Designing an antibody against bacterial thioredoxin

Let's start with a tryptophan. It sits in a surface loop, just ahead of the cysteine pair that thioredoxin uses to reduce disulfides in other proteins. Our target is a bacterial thioredoxin, and our binder is an antibody Fv. Every structure and every effect on binding here is a computed prediction, not a laboratory measurement.

Here is the target: MVIKITSVEQFDELINKNKVLVDFYADWCPPCRMIAPILEDVAKEVNNGVVIAKVDVDAHGSIAGRYNIFSIPTMILFEKGKEVRKQVGILPKDRLIAFIG

And here is the starting antibody: VH: DVQLQESGPSLVKPSQTLSLTCSVTGDSIQFGIFSWIRKFPGNRLEYMGYVYDEAITVYNPSLKSRISITRDTSKNQYYLDLNSVTTEDTATYYCANMMLAYWGQGTLVTVSA VL: DIVLTQSPATLSVTPGNSVSLSCRASQSVKKSPHWYQQKSHESPRLLIKAKGERLSGIPSRFSGSGSGTDFTLSINSVETEDFGMYFCQQRSIDGFTFGGGTKLEIK

Structure prediction before any mutation:
């Protein structure tokens, strides 16, 4: 289950309490639509305390600005509230699972 | 920081292909998505499109029969080809990242017989 | 296509005064437009993202507002470095379109 972020407070709580893969996207972004089903598949297969979330950069410009999101889709892996890895663009499922680690 | 610089001819004859290069420094284009925008005389801006990788391009529908945007990751460059130009294609051409936060300085291309 | 109409075409203002620049969409848009500044001999500069969020480093005197079809860029206490062209932009799956621009000039 990919969690859609609805507030800055929800986002901050999630990344501080969990290992979180965050997908930064926008509705106008065709490659963002292509990664979406891959993320849903990964969310079904990764059950070891990893959370998959997504942030609409047009709804949450402050979150996107905090992490300098200038191209989308961009994925960031968070651990203990901190950015650990960042990937701009689409990854196939197996590469995305490896990115999570 | 990312820096973008456009290069190519300043004068192109009607019916020819306009070909421009965008050189990217400070970031690798295999990890970023870059686009072309143009500004016509009279200050109208038009988004032209972008390339994500070799298989994925997003073009302005008004241009899709004439436009090709490609890239070469080994040179950290991406390219605009606009076929069958007319005087209506005279504009300043910019490259920029997908979300338009980083822009090149622009290059004026005049299409004239 | 969504057409963005900016008004006025030219706005003359004395530094220190405040202004509002209008951007009207031909149909209702889900996200407010992005706003750009372009000074003479410079490239466009992104100021305001969707939902009125300023890009990092943009002075607080700039703000975006509006909904539906009517949107506004406000500049409180205009400074001499603010003169130039201002463009609004919508973004959709069908593409990006820009307004025709408003020139902000010294009175």
């Amino acid at each position: 289950m990919v969690i859609k972020i609805t507030s800055v407070e929800q986002f901050d709580e999630l990344i501080n309490k969990n290992k979180v893969l965050v997908d930064f996207y926008a509705d106008w972004c065709p490659p963002c639509r292509m990664i979406a089903p891959i993320l849903e598949d990964v969310a079904k297969e990764v059950n070891n305390g990893v959370v998959i979330a997504k942030v609409d950069v047009d709804a949450h410009g402050s979150i996107a600005g905090r992490y300098n999101i200038f191209s989308i889709p961009t994925m960031i892996l968070f651990e203990k509230g901190k950015e650990v890895r960042k990937q701009v663009g689409i990854l196939p499922k197996d590469r995305l699972i490896a990115f999570i680690g | 920081d990312v820096q973008l610089q456009e290069s190519g001819p300043s004068l192109v004859k009607p019916s020819q292909t306009l070909s421009l290069t965008c050189s990217v420094t400070g970031d690798s284009i295999q990890f970023g998505i870059f686009s072309w925008i143009r500004k016509f005389p009279g200050n109208r801006l038009e988004y032209m499109g972008y390339v994500y990788d070799e298989a994925i391009t997003v073009y302005n529908p008004s241009l899709k029969s004439r436009i090709s945007i490609t890239r070469d990751t080994s040179k950290n460059q991406y390219y605009l080809d606009l076929n069958s130009v007319t005087t209506e294609d005279t504009a300043t051409y910019y490259c920029a990242n997908m979300m338009l936060a980083y822009w090149g300085q622009g290059t004026l291309v005049t299409v004239s017989a | 296509d969504i057409v963005l109409t900016q008004s006025p075409a030219t706005l003359s203002v004395t530094p220190g005064n405040s202004v509002s620049l209008s951007c009207r969409a031909s149909q209702s848009v889900k996200k407010s437009p992005h706003w750009y500044q372009q000074k003479s001999h410079e490239s466009p500069r992104l100021l305001i993202k969707a939902k009125g969020e300023r890009l990092s480093g943009i002075p607080s005197r700039f703000s975006g507002s509006g909904s539906g079809t009517d949107f506004t860029l406000s500049i409180n206490s205009v400074e001499t470095e603010d003169f130039g062209m201002y463009f609004c932009q919508q973004r959709s799956i069908d593409g990006f379109t820009f307004g025709g621009g408003t020139k902000l000039e010294i009175k």

Antibody residues are marked HC or LC, for heavy or light chain, and numbered sequentially along each chain. Unmarked residues belong to the target, where our tryptophan is W28. Each design modifies the current lead, initially the starting antibody, and is compared with it.

Design 1. We begin with HC I33F, LC K51A and LC I93E. HC I33, in CDR-H1, hydrogen-bonds through its backbone to S71, LC K51 rests on A59, and LC I93 lies against W28, P30 and R33. Predicted affinity decreases. The phenylalanine reaches P31, I72 and P73, and the alanine keeps A59, but the glutamate only grazes the target, and HC Y52 loses G89 and I90. Lost packing may be responsible, though we cannot single out one swap.

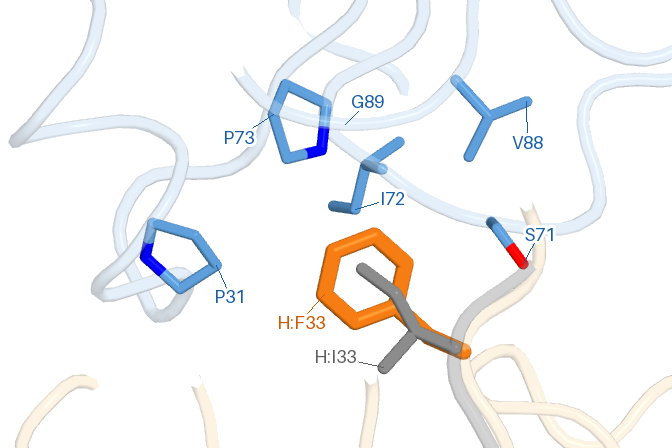
HC I33F near target P31, S71, I72 and P73, with the old side chain gray, the new one orange and target residues blue. Throughout, dashed lines are the polar contacts of just the one model drawn; the text follows the consensus of the predictions, so the two can differ.

Design 2. Now take LC I93T alone, shortening the CDR-L3 residue that covers W28, P30 and R33. Predicted affinity is essentially unchanged, and the lead stays. Threonine merely brushes D27, W28 and R33, so the isoleucine's packing seems dispensable, at least when its replacement is small and neutral.

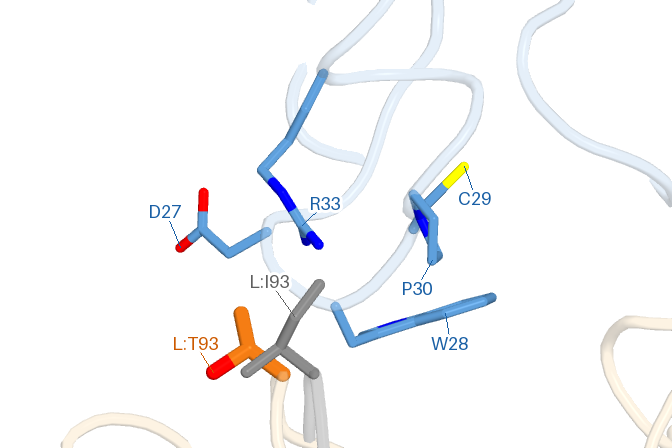
LC I93T beside target D27, W28, P30 and R33.

Design 3. Next come HC F31Y, HC I56L and LC R91M. HC F31 skims Q87 and V88, HC I56 touches M34 in a helix, and LC R91 leans on W28. The combination is predicted to diminish binding sharply. No reliable bound arrangement emerges, so we have no contacts to interpret. Arginine can lie favorably against an aromatic ring, and losing that is one possible cause.

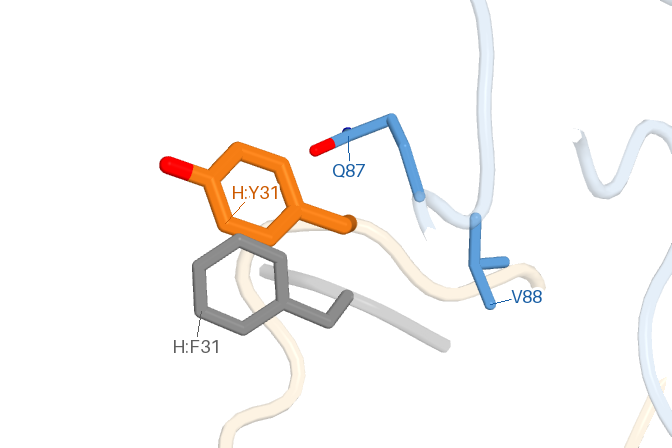
HC F31Y overlaid on the lead's pose, near target Q87 and V88.

Design 4. HC Y102K replaces a CDR-H3 tyrosine that rests against F70. This is expected to reduce affinity. The lysine finds no lasting partner, and the hydrogen bonds from HC I33 and HC Y52 disappear. A flexible, charged chain here is probably a poor substitute for a ring beside F70.

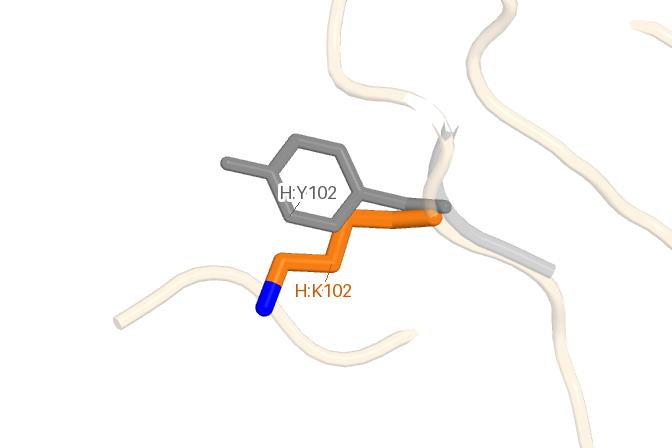
HC Y102K, with the old binder overlaid on the new pose and no target residue close enough to draw.

Design 5. Here we combine HC Y52F, HC V58F and LC K51S. In CDR-H2, HC Y52 contacts G89 and I90 and hydrogen-bonds to the I90 backbone, while HC V58 touches P30. LC K51 sits on A59. Predicted affinity decreases. Neither phenylalanine holds a steady contact, although the serine keeps A59 and adds a backbone bond to D58. Removing the tyrosine hydroxyl or crowding P30 could each account for the loss.

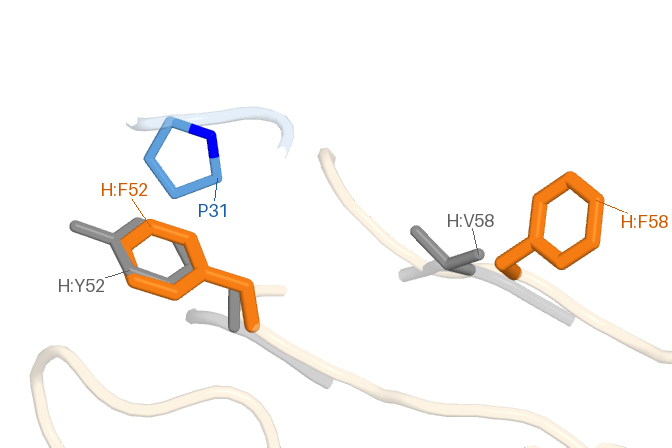
HC Y52F and HC V58F near target P31, with the old binder overlaid on the new pose.

Design 6. HC A101G removes one methyl group from a CDR-H3 residue with no stable target contact. The swap is predicted to diminish binding greatly. Glycine makes no contact either, but the interface rearranges, and HC I33 and HC Y52 lose their hydrogen bonds. Perhaps the added flexibility unsettles the loop.

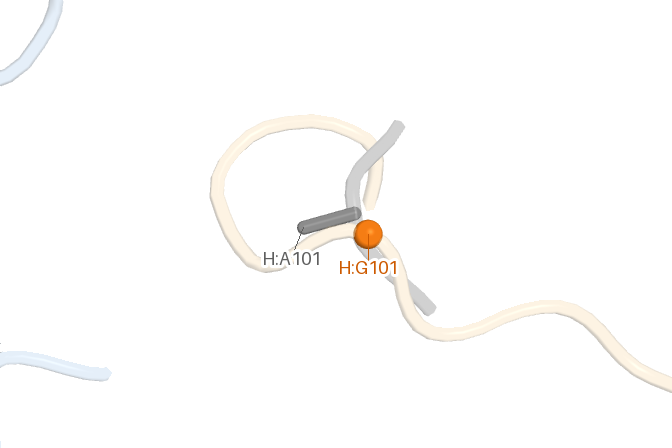
HC A101G, with the old binder overlaid on the new pose and no target residue within drawing range.

Design 7. LC A50W puts a large ring in CDR-L2, where alanine touches D58. We see a decrease in predicted affinity. The tryptophan covers D58 and A59, and LC K31 gains a salt bridge to D58, but HC M99 loses V57 and LC K51 loses A59. The bulk may be displacing its neighbors.

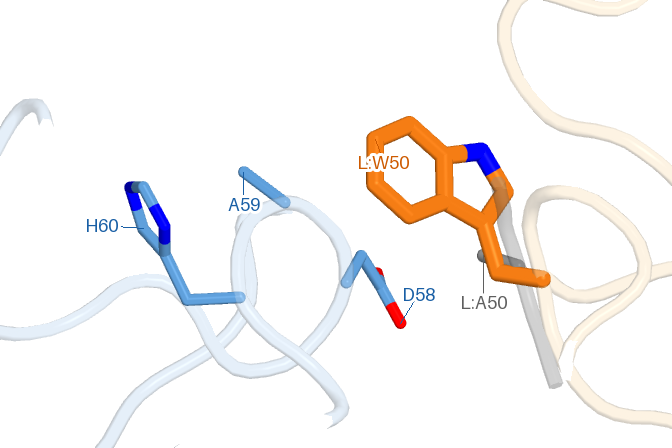
LC A50W beside target D58, A59 and H60.

Design 8. HC F31G strips away the side chain that skims Q87 and V88. It is expected to reduce affinity. Glycine forms a backbone hydrogen bond with G89, yet HC I33 loses its bond to S71 and HC V58 leaves P30. A side chain here may help position CDR-H1.

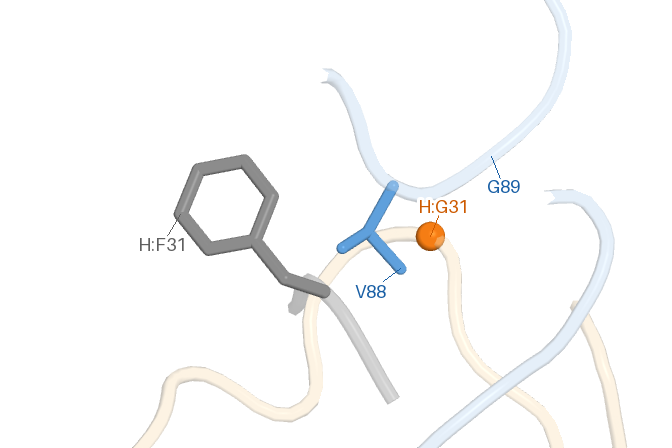
HC F31G near target V88 and G89, with the old binder overlaid on the new pose.

Design 9. Consider HC F31L, HC M99L and LC D94E. HC F31 makes only that glancing contact, HC M99 nestles among W28, V57, F70 and I72, and LC D94 has no steady partner. Predicted affinity increases, and we carry all three swaps into a new lead. HC L31 meets F70 and bonds to S71 through its backbone. HC L99 contacts W28 and the loop from I69 to I72, while LC E94 remains unengaged. The leucines plausibly fit this greasy surface better, but neither is tested alone.

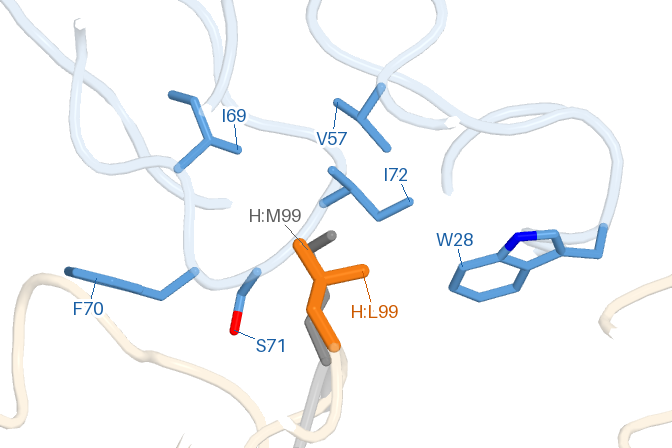
HC M99L among target W28, V57, I69, F70 and I72.

Design 10. HC M98A truncates a CDR-H3 methionine that now contacts W28, S71 and I72. The model predicts diminished binding. Alanine scarcely reaches the target, and HC L31 loses both F70 and S71. The methionine probably fills space that a methyl group cannot.

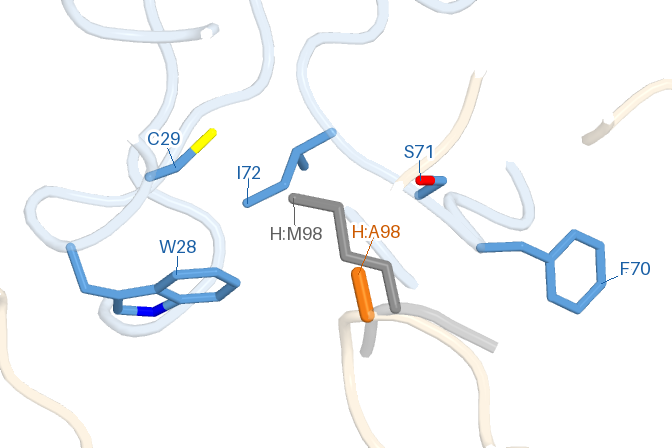
HC M98A near target W28, F70, S71 and I72.

Design 11. We turn to HC L99F, LC S92R and LC I93N. HC L99 lies between W28 and the F70 loop, LC S92 brushes W28, and LC I93 now touches R33. Predicted affinity decreases steeply. The phenylalanine keeps similar neighbors, the arginine only brushes W28, and the asparagine hydrogen-bonds to R33. However, HC I33 and HC N97 lose their bonds to S71 and F70. An oversized ring may disturb that loop, although the light-chain swaps could contribute.

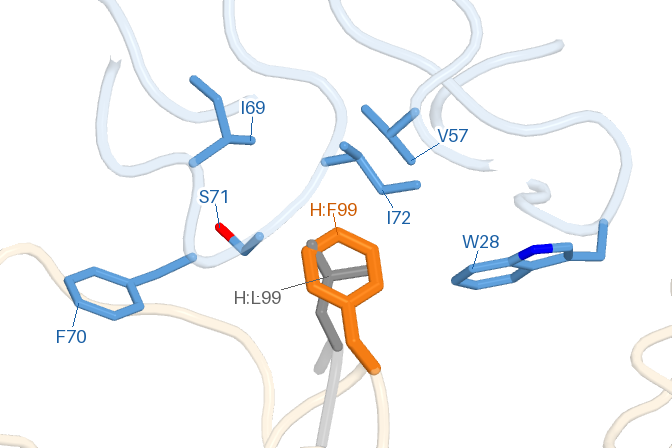
HC L99F among target W28, V57, F70, S71 and I72.

Design 12. The swaps are HC I33F, HC L100R and LC S92Y. HC I33 touches and hydrogen-bonds to S71, HC L100 has no lasting contact, and LC S92 grazes W28. Together they are expected to enhance affinity, and this becomes the current lead. The pose shifts: HC F33 meets W28, C29, P31 and I72, HC R100 lies against F70, and LC K49 bonds to the V57 backbone. LC Y92 stays peripheral. New hydrophobic packing likely helps, but HC I33F also appears in design 1, so its companions seem to matter.

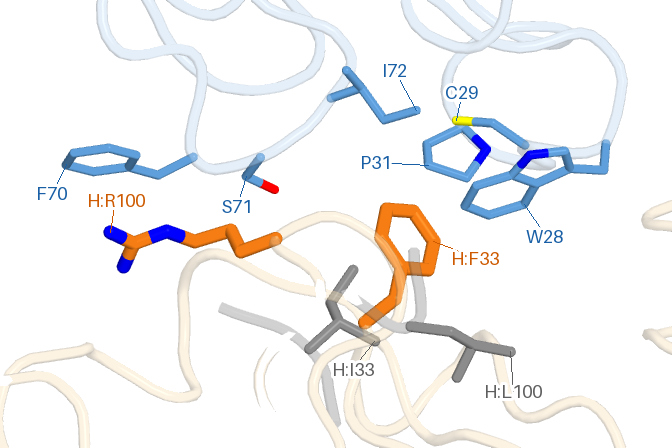
HC I33F and HC L100R near target W28, P31, F70 and I72, with the old binder overlaid on the new pose.

Design 13. Now we have LC K51A, LC E53V and LC Y92S. LC K51 touches A59, LC E53 contacts H60 and hydrogen-bonds to G61 and S62, and LC Y92 skims W28. Predicted affinity holds about level, so we keep the lead. Alanine retains A59, valine touches G61, and serine still skims W28. Unless opposing effects cancel, neither the glutamate's bonds nor the tyrosine's ring is essential.

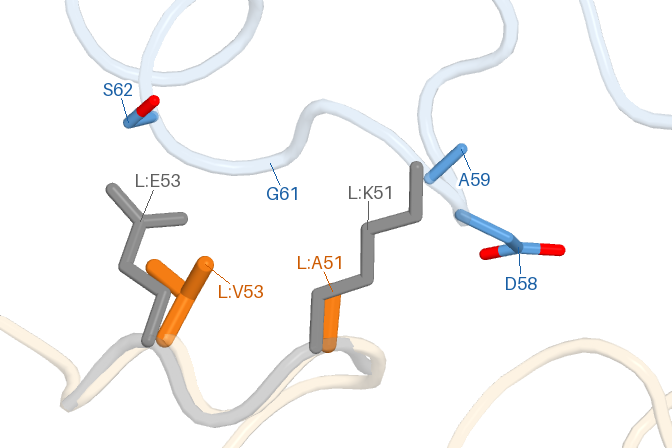
LC E53V and LC K51A near target D58, A59, G61 and S62, with the old binder overlaid on the new pose.

Design 14. HC Y50K changes a CDR-H2 residue in light contact with W28 and P30. This is expected to reduce affinity severely. Lysine hardly reaches W28, the pose shifts, and HC L31 loses its bond to S71. The tyrosine may brace the binding surface, and a charge probably suits this nonpolar neighborhood poorly.

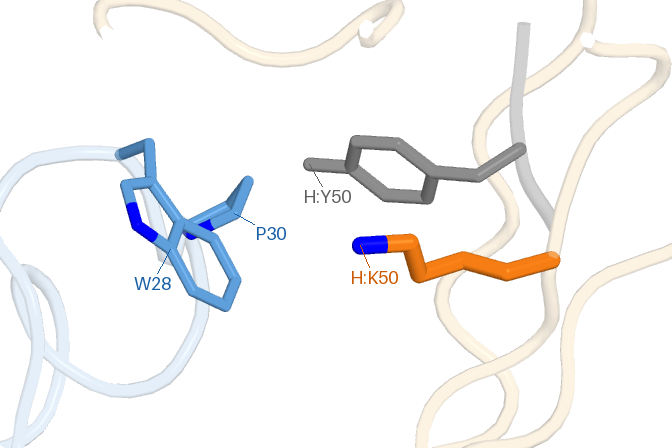
HC Y50K beside target W28 and P30.

Design 15. LC E53I replaces the CDR-L2 glutamate that engages H60, G61 and S62. The swap is predicted to boost binding, and we keep it. Isoleucine only grazes D58 and A59, while HC L99 regains W28. Removing a negative charge near D58 might help, but valine also does that in design 13, without a net gain. The contacts leave this result largely unexplained.

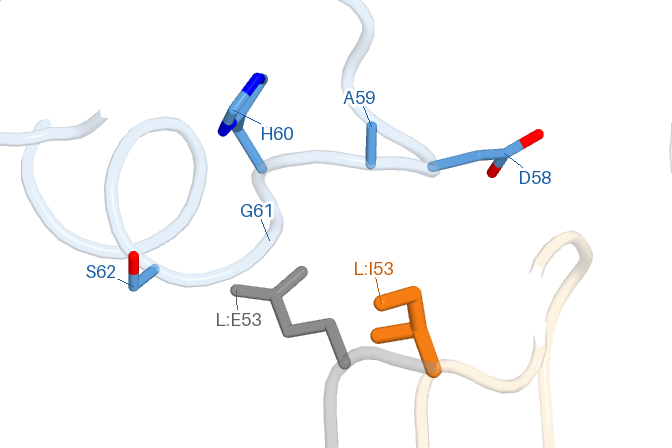
LC E53I near target D58, A59, H60, G61 and S62.

Design 15 is our best overall, with a confidently modelled interface and far higher predicted affinity than the start. It carries HC F31L, I33F, M99L and L100R, plus LC E53I, S92Y and D94E.

Its sequence is: VH: DVQLQESGPSLVKPSQTLSLTCSVTGDSIQLGFFSWIRKFPGNRLEYMGYVYDEAITVYNPSLKSRISITRDTSKNQYYLDLNSVTTEDTATYYCANMLRAYWGQGTLVTVSA VL: DIVLTQSPATLSVTPGNSVSLSCRASQSVKKSPHWYQQKSHESPRLLIKAKGIRLSGIPSRFSGSGSGTDFTLSINSVETEDFGMYFCQQRYIEGFTFGGGTKLEIK

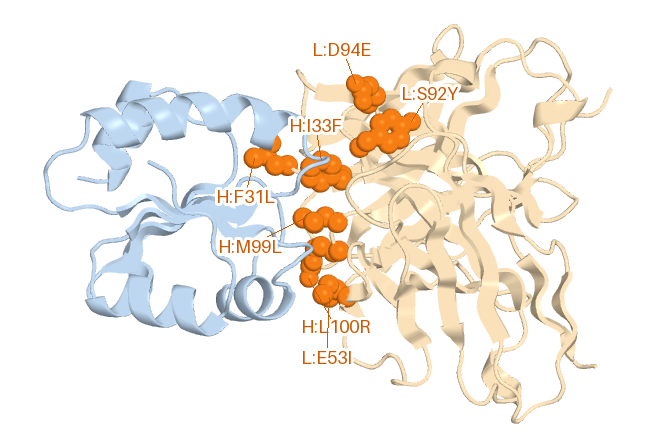
The final complex, with the target pale blue, the binder pale orange and side chains that differ from the start as orange spheres.

So what does this target want? The predictions favor hydrophobic cover for W28 and I72, supplied by an aromatic ring at HC 33 and leucine at HC 99, with LC R91, LC I93 and LC F96 also surrounding W28. They favor leucine at HC 31, whose backbone bonds to S71, arginine at HC 100 against F70, and tyrosine at HC 52, now bonding to the I72 backbone. At the acidic patch, LC K31 pairs with D27 and D56, and framework LC K49 with D58, while LC 53 does best with isoleucine. Several of these preferences come from combined swaps or modelled contacts alone.

The predictions argue against lysine at HC 50 or HC 102, glycine at HC 31 or HC 101, alanine at HC 98 and tryptophan at LC 50. They also favor caution with residues that hardly touch the target, since changing them can cost as much as changing a direct contact.